User: The target is the peptidase A2 domain-containing protein of Thermoplasmatales archaeon I-plasma, possibly just one domain of it.

Target sequence: MPIISLEWDQSTRLFRLPVLVGIKVPSAVKTPATPPFIKAMFYLDTGSGISAVTDGEISKLGIDYNSLPTQQLAGVGGFTQGHFLTNVTFTVFTNVGPETVNLPKINVMPSEISKKVETGRGIYKRRGTQSAKMICLLGIDFLETIKGVLNLDFVNKKGEISY

Starting minibinder: MRVRREGDRLYVDLPETGDLLAEARLLEDGDVRIVVRPEGAVFVALGKDLTDAELRVFFDLVIARSPPEYAEALEEAFRAVRDFLRELRRR

The predicted pose of the binder on its target:
Amino acid sequence: MPIISLEWDQSTRLFRLPVLVGIKVPSAVKTPATPPFIKAMFYLDTGSGISAVTDGEISKLGIDYNSLPTQQLAGVGGFTQGHFLTNVTFTVFTNVGPETVNLPKINVMPSEISKKVETGRGIYKRRGTQSAKMICLLGIDFLETIKGVLNLDFVNKKGEISY
Amino acid sequence: MRVRREGDRLYVDLPETGDLLAEARLLEDGDVRIVVRPEGAVFVALGKDLTDAELRVFFDLVIARSPPEYAEALEEAFRAVRDFLRELRRR
Repeated sequence: MPIISLEWDQSTRLFRLPVLVGIKVPSAVKTPATPPFIKAMFYLDTGSGISAVTDGEISKLGIDYNSLPTQQLAGVGGFTQGHFLTNVTFTVFTNVGPETVNLPKINVMPSEISKKVETGRGIYKRRGTQSAKMICLLGIDFLETIKGVLNLDFVNKKGEISY
Repeated sequence: MRVRREGDRLYVDLPETGDLLAEARLLEDGDVRIVVRPEGAVFVALGKDLTDAELRVFFDLVIARSPPEYAEALEEAFRAVRDFLRELRRR
């Protein structure tokens, strides 16, 4: 039974693993000088139906974020616009070797999201810019595609996907 | 197969033609750029964080997309690049 091991990351308090991400290119199209994959850290997120990469990571594949197709994404507080990639491959390493999974569509998110904020009250108000770095997410679509059983131990900080 | 080392650069030439099959180069930011040129195609990887197993996956993809007569030379290129990356990690 193949097992994908997940690493506990203390700084995010999430389980994660490295993934080789590639775009499945039709055989009739050549993309010279383009890497066949990039390596990115993916964080397990069972609250996401579809996996996601950041624009910073996919730029390493020579992909321009702003040229990607868009779609409306449902989320907390309503709908937002997002970009997506189709025909994506994820290669992960198991106890018995590499496993390649094809995902028909994944989300692409900006690497950094900025928002203006105010803190304090009255004459002590301060204005600033709050920003957050986005991370790559391993979603339900991956687990369903591989037919994986997820086992997480938050006491011993051990995570596995068996299939 | 001819493997040449010039400082922080590795070159792997085809034995029959002398054409450059593969090159690995240590970049200024500490990363390693790997370029493999089987006939009519160019494949690129950044190798700083690649394990031996991940490098194997890269070369398997190159071999699968290359004419079969290149397979032996590409296997030797894999070994040369792997050894080069191992050496750089020891520094």

Reply: Every structure and binding outcome here is a computed prediction, with nothing measured.

User: What happens with the binder mutations D49I, A53S, V57P and L61F?

Reply: Together they are predicted to destabilize the complex. In the starting design, the binder's Asp49 makes a backbone hydrogen bond to target Lys39, while its first helix lays Ala53 on Phe93, Val57 on Leu20, Phe93 and Pro98, and Leu61 on Pro36 and Phe37. The variant has no reliable pose. Proline may disrupt the helix, though its effect isn't isolated.

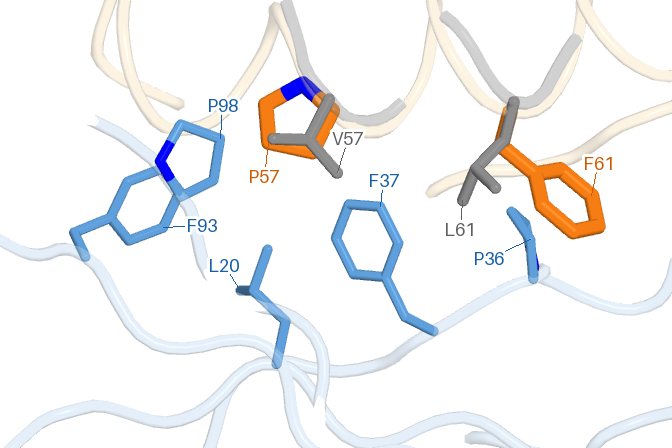
V57P and L61F overlaid on the earlier pose near target Leu20, Phe37 and Phe93, with old side chains gray, new ones orange and target residues blue. In every panel, a dashed line is a polar contact in that particular model; the discussion ignores those that don't recur across predictions.

User: How about L50V with R65W?

Reply: That is a predicted loss. The binder's loop residue Leu50 only grazes target Phe37, and its helical Arg65 only grazes Pro36. The variant cannot be placed confidently, and such faint contacts don't explain why.

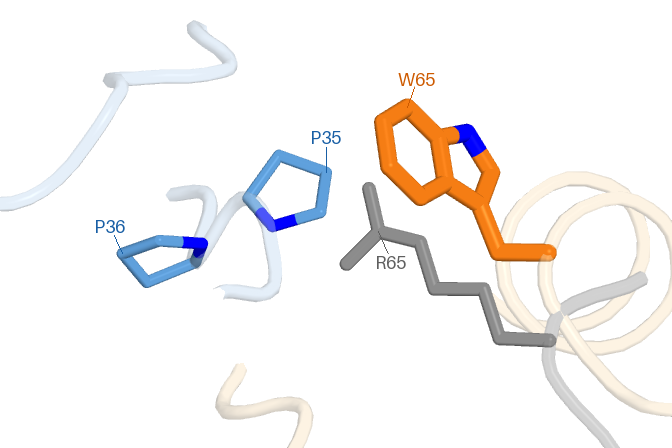
R65W beside target Pro35 and Pro36.

User: And E54W alone?

Reply: It is expected to hurt. From the binder's helix, Glu54 rests against target Leu20, Lys39 and Phe93 and forms a salt bridge with Lys39. Tryptophan removes the charge and adds bulk, either of which could explain why no dependable pose emerges.

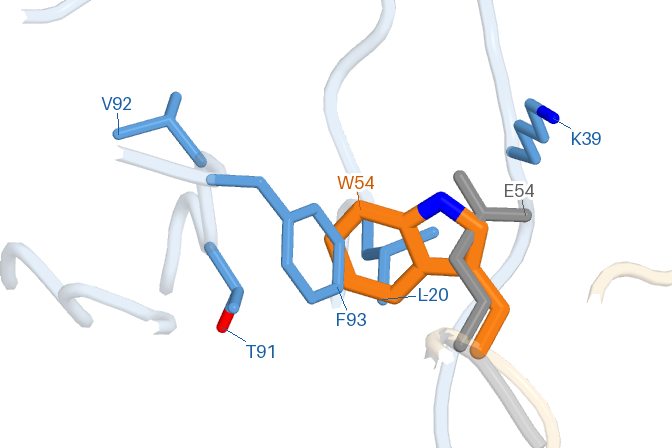
E54W overlaid on the earlier pose, near target Leu20, Lys39 and Phe93.

User: What does A53Y do?

Reply: It is predicted to be harmful. The binder's small Ala53 sits against target Phe93, whereas tyrosine leaves the pose uncertain. A large ring may fit poorly there.

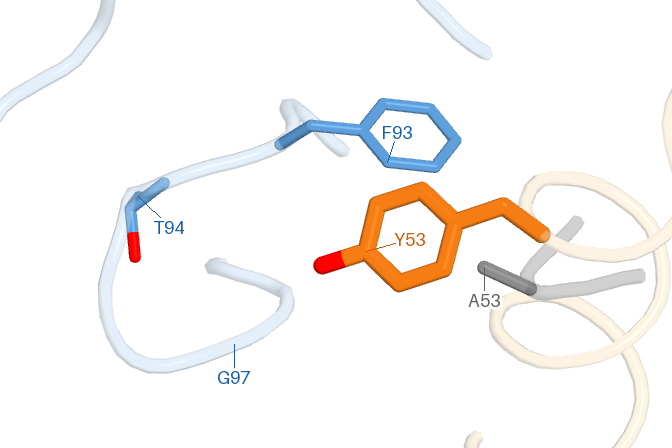
A53Y near target Phe93, Thr94 and Gly97.

User: And A53E, at the same position?

Reply: This is a large predicted gain, and it becomes the baseline. Glu53 still lies against target Phe93, but the binder shifts. Its Asp31 gains packing and a salt bridge with target Lys60, and its Phe43 meets Ala33, while its Phe58 and Leu61 leave Pro36. The benefit may come from this repositioning, since the glutamate itself finds no new partner.

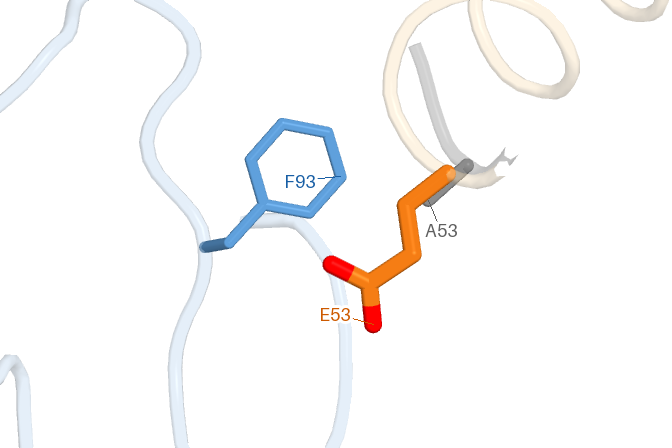
A53E beside target Phe93.

User: What comes of D31Q?

Reply: It is predicted to destabilize the complex sharply. On a binder strand, Gln31 still touches target Lys60 but, being neutral, cannot keep the aspartate's salt bridge. The binder's Phe43 and Leu61 also lose hold of target Ala33 and Thr34, respectively. The charge pair probably helps anchor the pose.

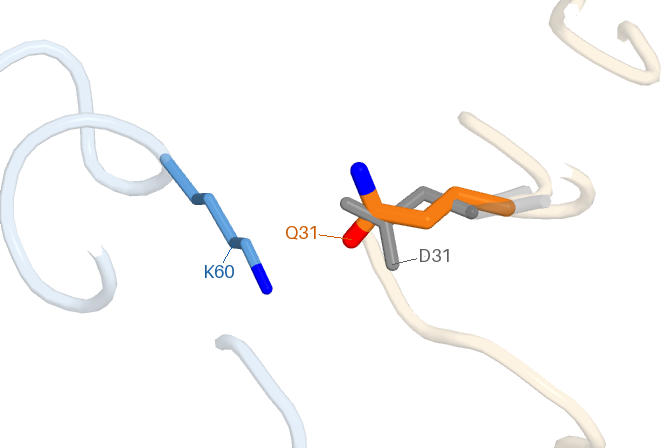
D31Q beside target Lys60.

User: Suppose K48W, T51D, V57T and R65D go in together?

Reply: The set is expected to hurt badly. In the binder's loop, Trp48 keeps the backbone hydrogen bond to target Lys39, adds packing on Lys39 and Met41, and removes a positive charge near Lys60, while Asp51 loses a faint touch on Lys39. In the helix, Thr57 only brushes the patch that valine packed against, and Asp65 loses arginine's hydrogen bond to target Thr34. Binder contacts from Asp31, Phe43 and Leu61 also disappear. Weaker packing at 57 is one plausible cause among several.

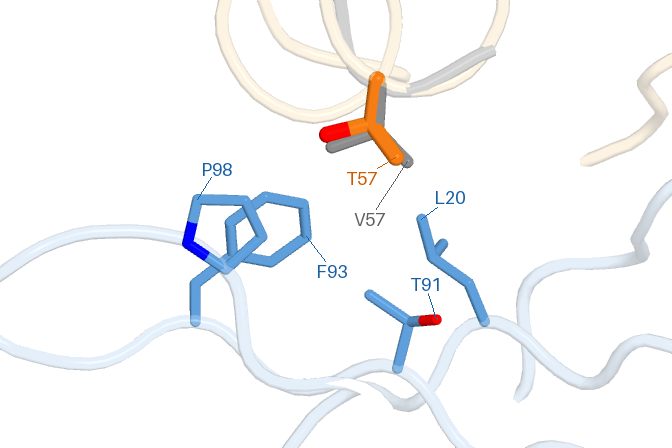
V57T among target Leu20, Thr91, Phe93 and Pro98.

User: What about L61S and R65N?

Reply: The pair is predicted to be helpful and joins the baseline. Both sit in the binder's helix. Ser61 gives up leucine's contact with target Thr34, and Asn65 packs against Thr34 where arginine made a hydrogen bond. Smaller polar residues might suit this target loop, but the contacts don't clearly explain the gain.

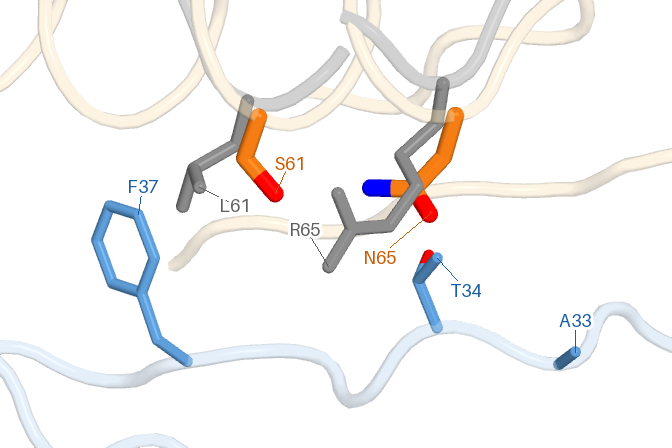
R65N and L61S near target Ala33, Thr34 and Phe37.

User: How does E53I with E54Y fare?

Reply: It gives a large predicted loss, with no trustworthy pose. Both binder glutamates touch target Phe93 in the baseline, and Glu54 also pairs with Lys39. Losing that salt bridge would fit the E54W result, although Ile53 may contribute.

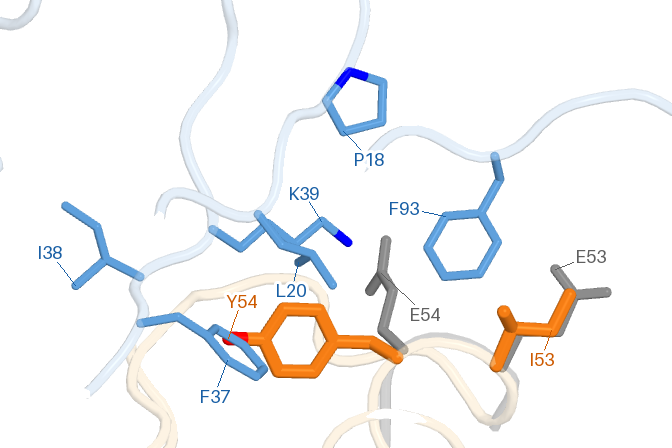
E54Y and E53I overlaid on the earlier pose, near target Leu20, Lys39 and Phe93.

User: And F43Y with A45G?

Reply: These are predicted to be very harmful. The pose shifts, with binder residue 43 moving from target Thr34 to Leu20 and Phe37, and Gly45 losing alanine's contact with Phe37. The binder's Val44 reaches target Lys60, but its Leu46 loses both that contact and the backbone hydrogen bonds to Phe37 and Lys39. Flexible glycine may loosen this strand pairing, or tyrosine may favor the displaced position.

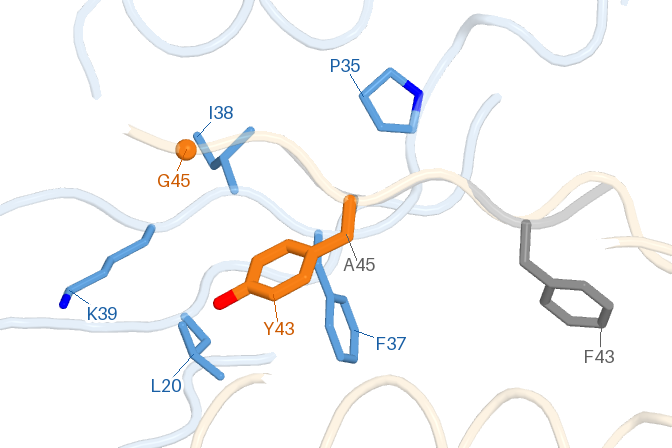
F43Y and A45G near target Leu20, Phe37 and Lys39, with the old binder overlaid on the new pose.

User: What do E53F and V57I do?

Reply: They are expected to hurt a great deal. The binder's Phe53 still meets target Phe93, and its Ile57 keeps valine's partners, Leu20, Phe93 and Pro98, so the contacts don't account for it. A ring at 53 is suspect, given A53Y, but the two mutations aren't separated.

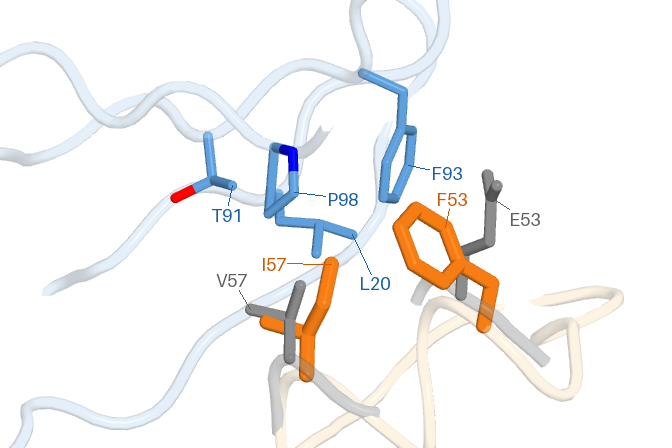
V57I and E53F near target Leu20, Phe93 and Pro98.

User: What about combining E39D, L46V, E53A and N65R?

Reply: This variant is predicted to stabilize the complex, so it is the new baseline. The binder's loop residue 39 has no lasting target contact either way. Its Val46 preserves the backbone bonds to target Phe37 and Lys39 and the packing on Lys60. Restored Ala53 still meets Phe93, while restored Arg65 loses the contact with Thr34. Valine favors strands and may steady the pairing, but no single mutation can be credited. Glu53 appears dispensable in this background.

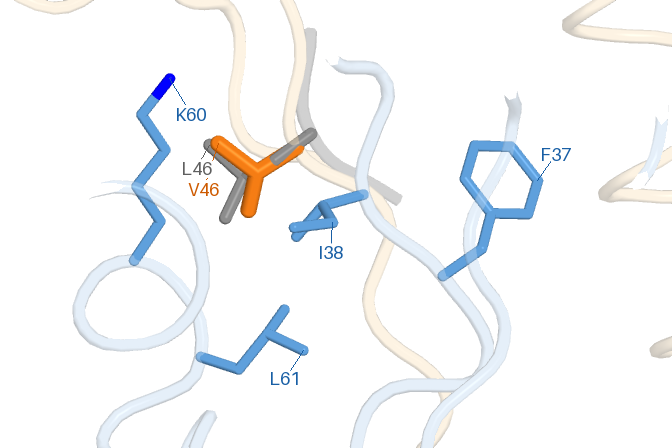
L46V near target Phe37, Ile38, Lys60 and Leu61.

User: And E54K with F58Y?

Reply: A large loss is predicted, and the binder finds no convincing placement. Lys54 puts a positive charge where glutamate paired with target Lys39, which probably causes repulsion. Tyr58 adds a hydroxyl to the helix ring that rested on target Phe37, with no separate evidence of its effect.

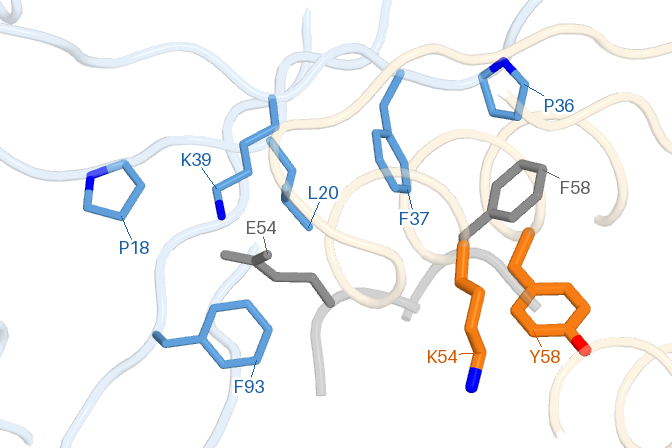
E54K and F58Y overlaid on the earlier pose, near target Phe37, Lys39 and Phe93.

User: How does A53Y fare on this baseline?

Reply: It is predicted to be strongly harmful. The binder's Tyr53 keeps alanine's contact with target Phe93 and also reaches Pro98, so more contact is not necessarily better. The ring may keep the helix from seating well, though the contacts don't show this.

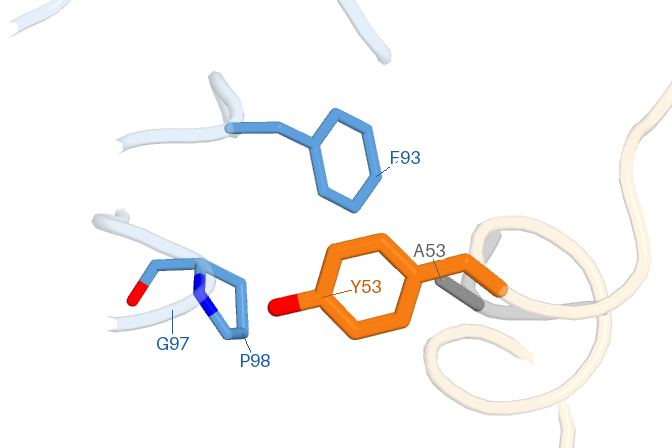
A53Y near target Phe93, Gly97 and Pro98.

User: What happens with R37K and E54M?

Reply: They are predicted to destabilize the complex severely. The binder's loop residue 37 makes no steady target contact before or after. Its Met54 loses glutamate's packing and the salt bridge to target Lys39, and the binder adopts a different pose. Methionine is fairly close to glutamate in size, which suggests that the charge matters.

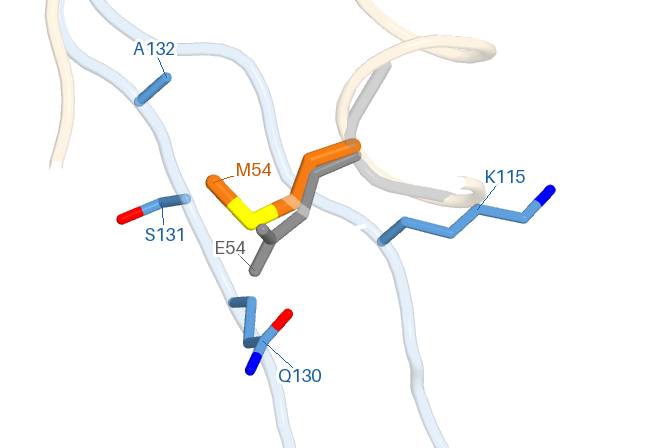
E54M near target Lys115, Gln130, Ser131 and Ala132, with the old binder overlaid on the new pose.

User: And V42H with E54L?

Reply: This pair is expected to hurt considerably, and it yields no credible pose. The binder's Val42 lies in a loop with no steady target contact in the baseline. Leu54 could suit target Leu20 and Phe93 but cannot pair with Lys39, making it the likelier cause.

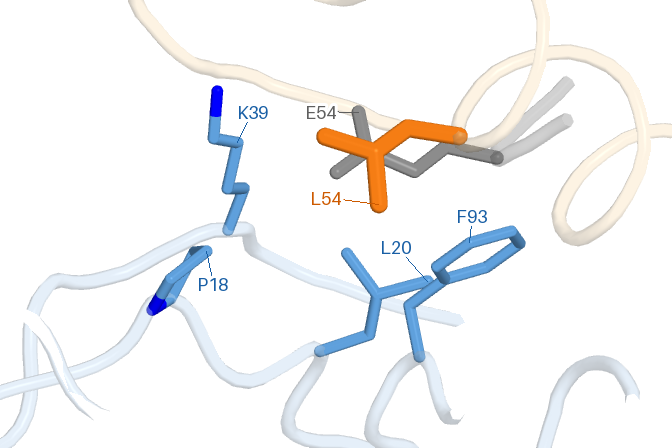
E54L near target Leu20, Lys39 and Phe93.

User: What about F43S and V57Y?

Reply: They bring a predicted gain and are carried forward. On the binder's strand, Ser43 skims target Thr34 just as phenylalanine did. In its helix, Tyr57 retains the packing on target Leu20, Phe93 and Pro98, extends it to Thr91, and hydrogen bonds to Thr91 and Thr100. The binder's Ser61 also gains contact with Thr34. A ring with a polar tip plausibly suits this hydrophobic patch edged by threonines, although Ser43 may share the credit.

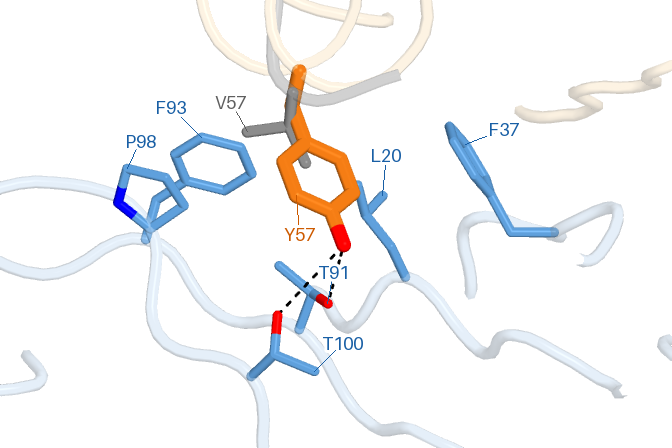
V57Y among target Leu20, Thr91, Phe93, Pro98 and Thr100.

User: Which design is best overall?

Reply: That variant is, with a confidently modelled interface and a large predicted gain over the start. It carries E39D, F43S, L46V, V57Y and L61S, while positions 53 and 65 have returned to their original residues.

Final sequence: MRVRREGDRLYVDLPETGDLLAEARLLEDGDVRIVVRPDGAVSVAVGKDLTDAELRYFFDSVIARSPPEYAEALEEAFRAVRDFLRELRRR

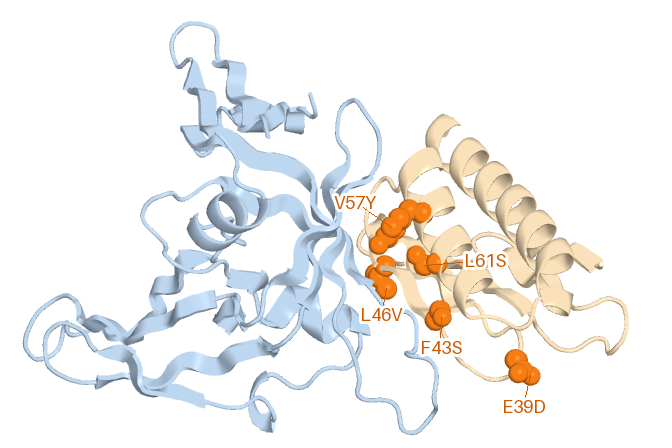
The whole final complex, with the target pale blue, the binder pale orange and side chains that differ from the start as orange spheres.

User: So what does this target want from a binder?

Reply: The predictions favor a binder strand that pairs with the target's backbone, through Val44 and Val46 to Phe37 and through Val46 and the loop residues Lys48 and Asp49 to Lys39. They also favor acidic partners for the target's lysines, with Glu54 facing Lys39 and Asp31 facing Lys60. Every variant that replaces either acid is a predicted loss.

Along the binder's helix, the favored arrangement has Tyr57 covering target Leu20, Phe93 and Pro98 while bonding to the neighboring threonines, Phe58 against Phe37, and alanine or glutamate at 53 against Phe93. Serine is accommodated at binder positions 43 and 61, near the target's Thr34 loop.

The predictions argue against neutral or positive residues at 54, removing the charge at 31, and aromatic rings at 53. Glycine at 45 and proline or threonine at 57 also look risky, though each appears only alongside other mutations.